Scientist: The target is a DUF86 domain-containing protein, with this sequence: MIESDAIRLRHMLDAAQRAMSFAARRSREDLDKDEMLTLSLVKCIEIIGEAATKVSDECQKTNPGIPWDDIIGMRNRLIHAYFDINRDIVWSTITEDLPSLVAELKAVLPDESEQQT

The starting nanobody, numbered sequentially along its chain, is: QVQLVESGGGLVQAGGSLRLSCAASGFDFSIVNTHWYRQAPGKEREWVAAISGGGRWRHYADSVKGRFTISRDNAKNTVYLQMNSLKPEDTAVYYCNVYALDEGFGVYAYWGQGTQVTVSS

Predicted starting complex, target first:
Amino acid sequence: MIESDAIRLRHMLDAAQRAMSFAARRSREDLDKDEMLTLSLVKCIEIIGEAATKVSDECQKTNPGIPWDDIIGMRNRLIHAYFDINRDIVWSTITEDLPSLVAELKAVLPDESEQQT
Amino acid sequence: QVQLVESGGGLVQAGGSLRLSCAASGFDFSIVNTHWYRQAPGKEREWVAAISGGGRWRHYADSVKGRFTISRDNAKNTVYLQMNSLKPEDTAVYYCNVYALDEGFGVYAYWGQGTQVTVSS
């Protein structure tokens, strides 16, 4: 893995973990009441998608288990949603998709992976 | 204790179909992404397909797109790989795999023992 790809993967991981931390002990309804929380979560999702677009084709091909198209498409849908943010989609992304993505990214990054027999 | 058990492999003629199962115990498939890999003799393990915990994301290696379908049955805690239009080049041991986070935000990889698929011409 070349260094620039590792940096992009680390950016994705850090942004995903930040989003999960921001949403910790929160509820879907908090997104209706707390605009700062909502926009922060949206920004984290944007960072994940943007970093994914900059990961090389070779790295994507050697890590095909990571859902590159879905991650990138998530960002693109969110850009169009800025004019009408769908808080249900934001919440489901954070709670249903990001935990798995964090695990996938940790498995790829040299400092994060562990082996289980 | 986490265990993954693959089943459904066998011998089939080219053009035929098989459905593989990956049954989990000790964790819930709905909270992890599940992968199928395969390994042919003398070759490195190759990623085949994946499904997200919620089932919203499904993706496939180019070599199997349009022929294989990954799905899940949450009531049975089982992930399936439906393999249609099988070719001799699909011959391999098929493994399911998950990556799970621990409480300390470490990651563990869990693998099944594999199920043999043999496609004769």

Colleague: Every structure here, and every gain, loss or lack of change, is a computed estimate rather than a measurement.

Scientist: What does R56K do in the binder's CDR2?

Colleague: It is predicted to be tolerated, and the starting design stays the running best. Arg56 forms salt bridges with the target's Glu96 and Asp97 and a hydrogen bond with its Ser92. Lysine lets go of Glu96 but keeps the others, so retaining a positive charge beside this acidic patch seems to be enough.

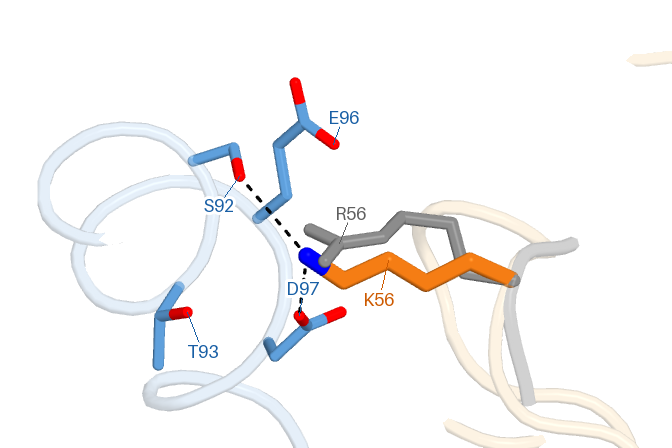
R56K near target Ser92, Thr93, Glu96 and Asp97, with the old side chain gray, the new one orange and target residues blue. Here and below, any dashes link polar atoms that lie close in one sampled model; the text counts only contacts that most of the models share.

Scientist: And G54A, in the same loop?

Colleague: That ranks better and becomes the running best. Gly54 has no consistent contact with the target, whereas alanine's methyl group rests against target Glu96. The binder's Arg56 loses its hydrogen bond to target Ser92, but the added packing may outweigh that.

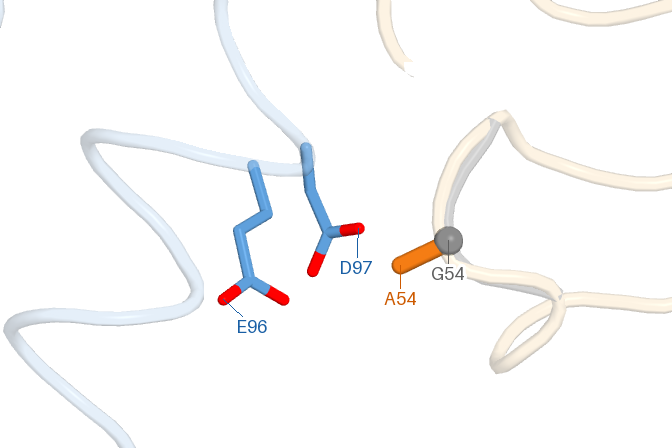
G54A beside target Glu96 and Asp97.

Scientist: With Ala54 in place, how does R56N fare?

Colleague: Predicted affinity falls sharply. Asparagine hydrogen-bonds to target Ser92 and Asp97, but it is short and neutral, and arginine's salt bridges are gone. Hydrogen bonds alone appear to be a poor substitute for charge pairing here.

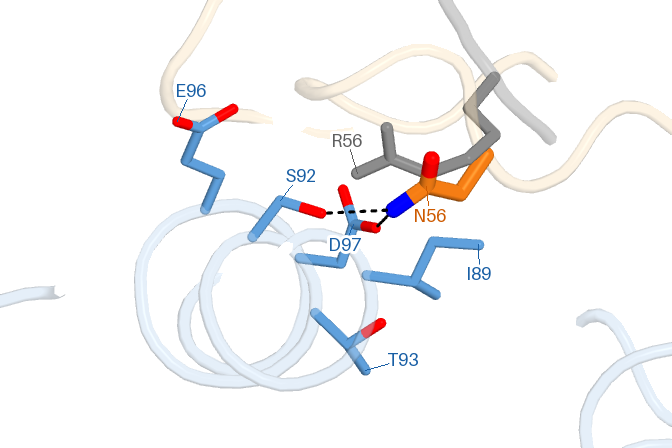
R56N with target Ser92, Glu96 and Asp97 among its neighbors.

Scientist: What about R56L?

Colleague: It is predicted to be very damaging. The mutant cannot be placed reliably on the target, so there are no new contacts to describe. Leucine has no way to pair with target Glu96 and Asp97 as arginine does, which is a likely cause.

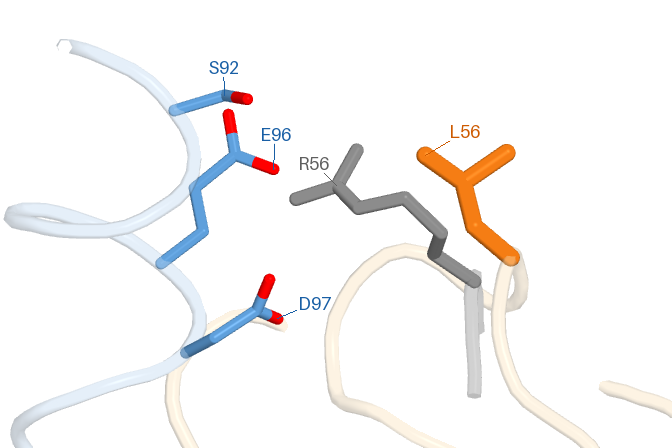
R56L alongside target Ser92, Glu96 and Asp97.

Scientist: Over in CDR3, what happens with F105K?

Colleague: It ranks about the same and is not carried forward. Phe105 only grazes target Glu112, and the lysine only grazes target Lys106. Neither side chain engages much, which may explain why such different chemistry matters so little.

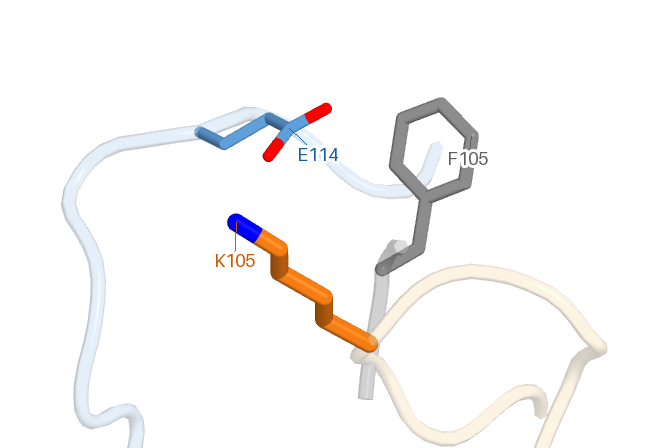
F105K with target Glu114.

Scientist: How about Y99N, near the start of CDR3?

Colleague: That is a predicted gain, and it joins Ala54 in the running best. Tyr99 lies against Ala103 and Ala107 on a target helix. Asparagine preserves that packing and adds a hydrogen bond to target Glu104. The small amide seems well placed to donate to that carboxylate, and the ring appears dispensable.

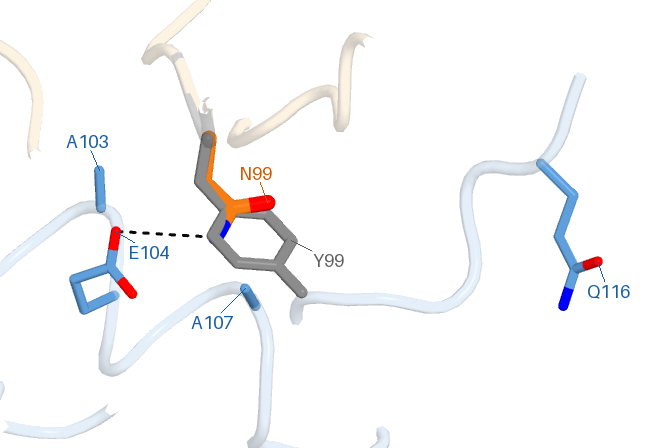
Y99N with target Ala103, Glu104, Ala107 and Gln116.

Scientist: Back in CDR2, what is the effect of H59M?

Colleague: The mutant ranks worse, so histidine stays. His59 hydrogen-bonds to the backbone of a target loop at Pro64, Gly65 and Ile66, and packs against Pro67 there. Methionine touches target Gly65 and Pro67 but makes none of those bonds. This exposed backbone probably needs a polar partner as well as a close fit.

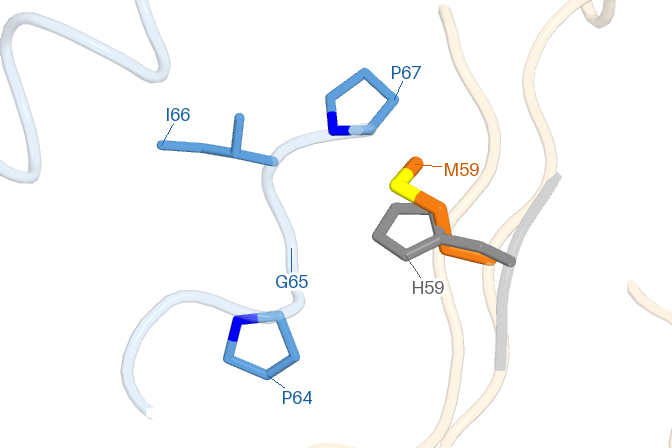
H59M with target Pro64, Gly65, Ile66 and Pro67.

Scientist: And A109R, at the far end of CDR3?

Colleague: It is predicted to be neutral, leaving the running best as it is. Ala109 has no lasting contact with the target. Arginine reaches target Ala107, packing against it and hydrogen-bonding to its backbone, yet these new contacts bring no clear benefit.

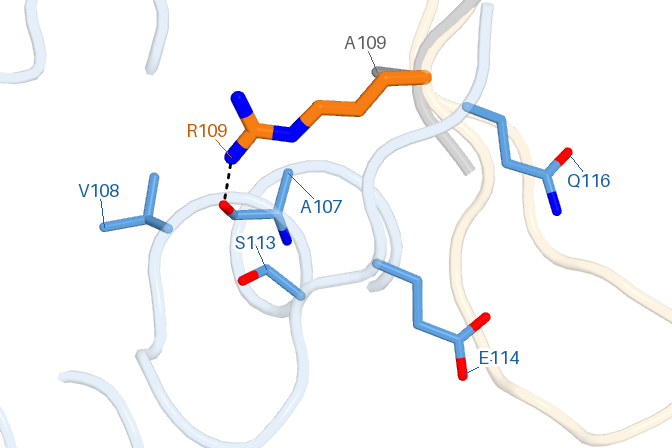
A109R near target Ala107, Val108, Ser113, Glu114 and Gln116.

Scientist: What does Y108R do next door?

Colleague: Predicted affinity holds steady, and tyrosine stays. Tyr108 leans on Gln115 in the target's C-terminal tail, while arginine merely brushes target Glu114, forming no salt bridge. Elsewhere, the binder's His59 picks up packing against target Gly65. An opposite charge nearby does not guarantee a useful pair.

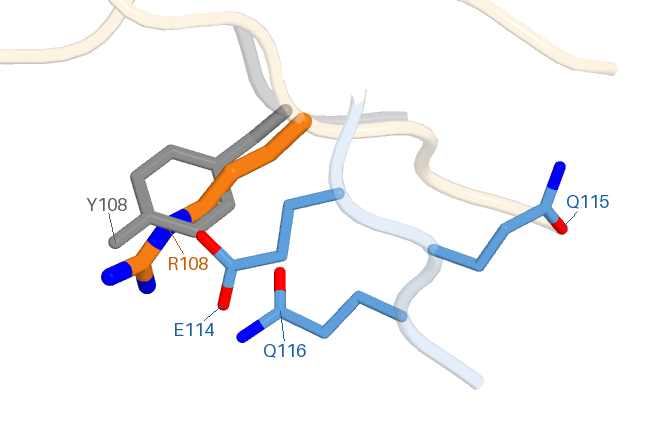
Y108R with target Glu114, Gln115 and Gln116.

Scientist: Suppose I31H in CDR1, W57K in CDR2, and F105N and V107Q in CDR3 come together?

Colleague: The combination is a large predicted loss, with no dependable model of the complex. In the running best, Ile31 hardly touches target Ser100 and Phe105 has no regular partner. Val107 packs against target Ala103 and Lys106, and Trp57 spreads across target Pro67, Asp70, Met74 and Asp97. Losing that broad aromatic surface is a plausible cause, but no single mutation can be blamed.

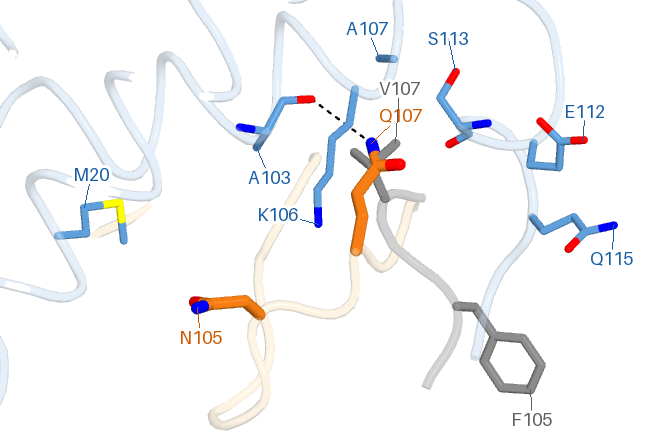
V107Q and F105N, with target residues including Ala103, Lys106, Ala107 and Glu112.

Scientist: What about H35N, in CDR1?

Colleague: It ranks far worse. His35 packs against target Gly65 and Glu104 and hydrogen-bonds to the latter. Asparagine scarcely reaches either, and the binder's His59 also loses its bond to the backbone of target Gly65. The ring's size and shape seem to matter, perhaps by steadying the neighboring contacts too.

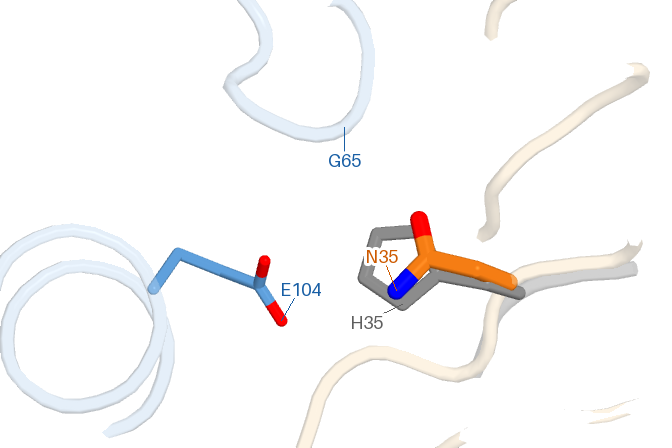
H35N with target Gly65 and Glu104.

Scientist: How does Y108F compare in CDR3?

Colleague: This mutation is predicted to be tolerated, though it is not adopted. Without the hydroxyl, the ring loses tyrosine's packing against target Gln115 and finds no stable replacement. That suggests the contact contributes little.

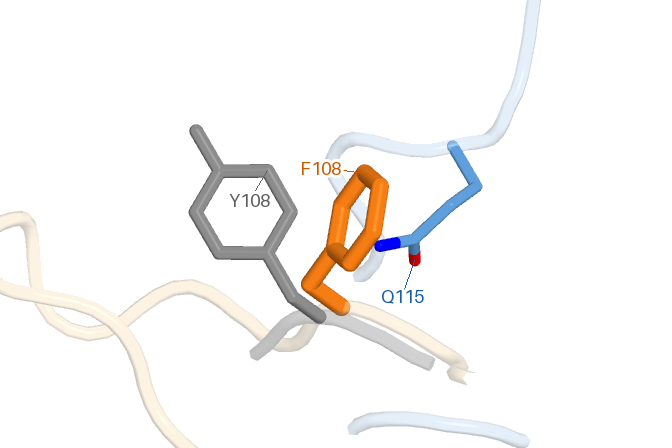
Y108F beside target Gln115.

Scientist: And F105G, G106Y, V107A and A109R together, all in CDR3?

Colleague: The set is predicted to be advantageous and is carried into the running best. Where Phe105 has no settled contact, Gly105 hydrogen-bonds through its backbone to target Lys106. Gly106 only skims target Lys106 and Gln115, whereas Tyr106 packs against target Glu112.

The binder's Val107 rests on target Ala103 and Lys106. Its replacement, alanine, packs against target Lys106, Ala107 and Ser113 and makes backbone-to-backbone hydrogen bonds with target Glu112 and Glu114. Arg109 again packs against and bonds to target Ala107, and its backbone now bonds to target Gln116.

Elsewhere, the binder's His59 gains packing against target Gly65, its Leu101 loses touch with target Val102, and its Asp102 comes close to the like-charged target Glu114. Smaller side chains may let the loop lie closer along the target's tail, but the credit belongs to the set, and A109R alone is neutral in the earlier mutant.

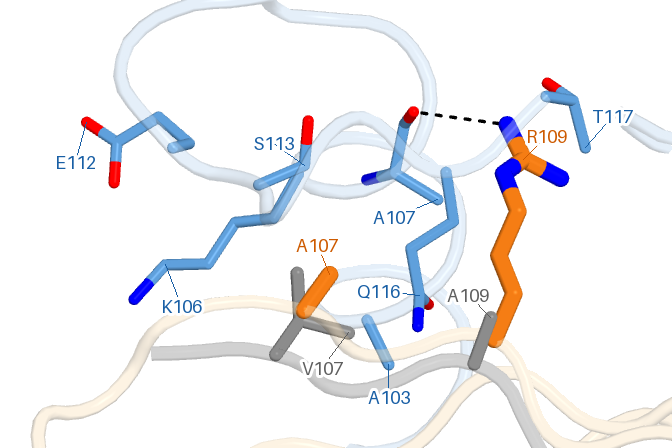
V107A and A109R, with target residues including Lys106, Ala107, Glu112, Ser113 and Gln116.

Scientist: On that background, what does R56G do in CDR2?

Colleague: Predicted affinity falls, so arginine stays. Glycine gives up the salt bridges to target Glu96 and Asp97 and makes no consistent contact of its own. The binder's His59 also stops packing against target Gly65. Again, the missing charge is the likely reason.

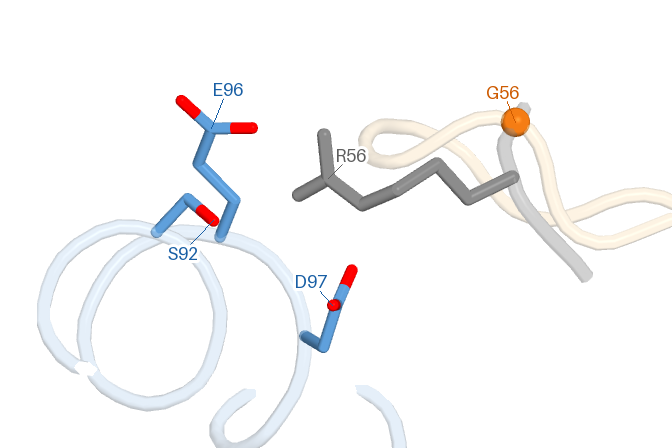
R56G with target Ser92, Glu96 and Asp97.

Scientist: And R56Y?

Colleague: That is a large predicted loss. Tyrosine only brushes target Glu96 and Asp97, and the binder's His59 loses its bond to the backbone of target Ile66. Bulk does not seem to replace charge: of the substitutes tried here, only lysine holds its rank.

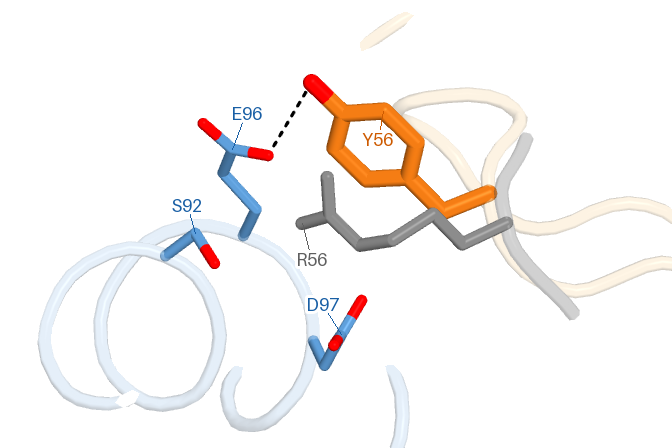
R56Y near target Ser92, Glu96 and Asp97.

Scientist: What comes of I31T, in CDR1?

Colleague: The ranking hardly moves, and isoleucine is kept. Both side chains make only glancing contact with target Ser100, so a smaller, more polar residue probably has little to gain or lose at this edge.

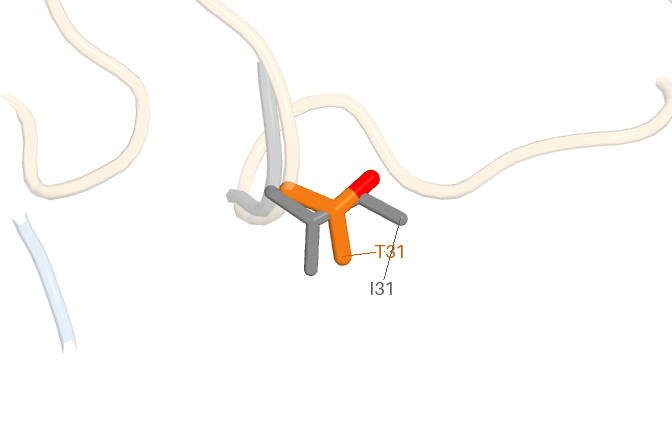
I31T, with no target residue close enough to be drawn.

Scientist: How about Y108H in CDR3?

Colleague: It is predicted to be neutral and is not kept. In the remodelled loop, Tyr108 packs against target Glu114 and Gln116. Histidine keeps the Glu114 packing and adds a hydrogen bond to it, but loses Gln116, apparently an even trade.

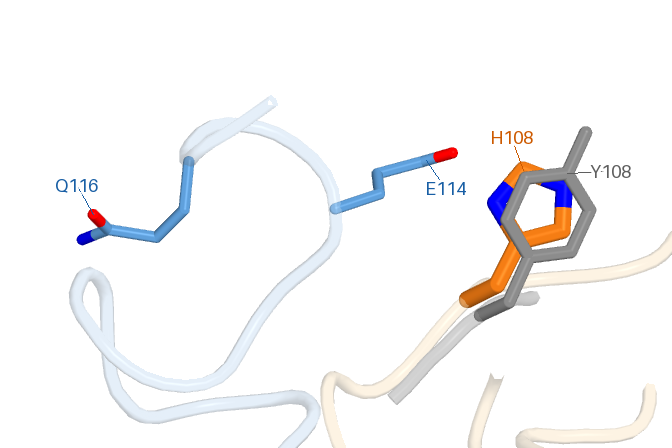
Y108H with target Glu114 and Gln116.

Scientist: Which design comes out best overall?

Colleague: The one carrying G54A, Y99N, F105G, G106Y, V107A and A109R. It ranks far better than the start, and its interface is modelled with confidence.

Its sequence is: QVQLVESGGGLVQAGGSLRLSCAASGFDFSIVNTHWYRQAPGKEREWVAAISGAGRWRHYADSVKGRFTISRDNAKNTVYLQMNSLKPEDTAVYYCNVNALDEGGYAYRYWGQGTQVTVSS

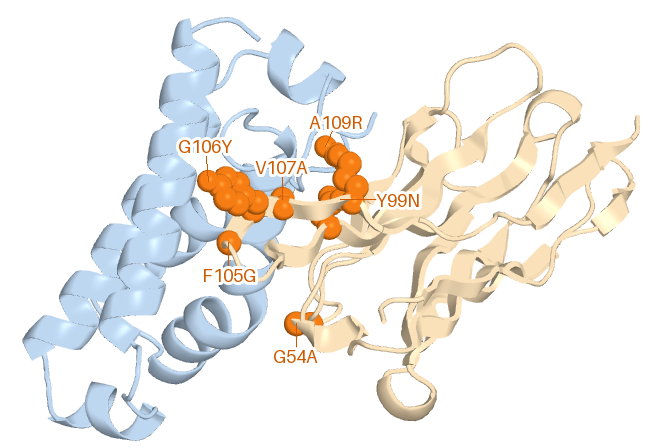
The whole final complex, with the target pale blue, the binder pale orange and side chains that differ from the start as orange spheres.

Scientist: So what does this target want from a binder?

Colleague: The predictions favor a positive side chain at binder position 56, facing target Glu96 and Asp97, with a small alanine nearby at 54. They favor histidines at 35 and 59, hydrogen-bonding to target Glu104 and the target's Pro64 to Ile66 backbone respectively, and asparagine at 99, also bonding to target Glu104. The binder's Trp57 supplies broad packing, supported by Asn33, Trp47 and Leu101, though none of these is tested alone.

In CDR3, the favored combination is Gly105, Tyr106, Ala107 and Arg109, with backbone hydrogen bonds along the target's helix end and tail. Binder positions 31 and 108 tolerate the single substitutions tried. What the predictions disfavor is removing the charge at 56, shrinking His35 to asparagine, or trading the polar ring of His59 for a side chain that only packs.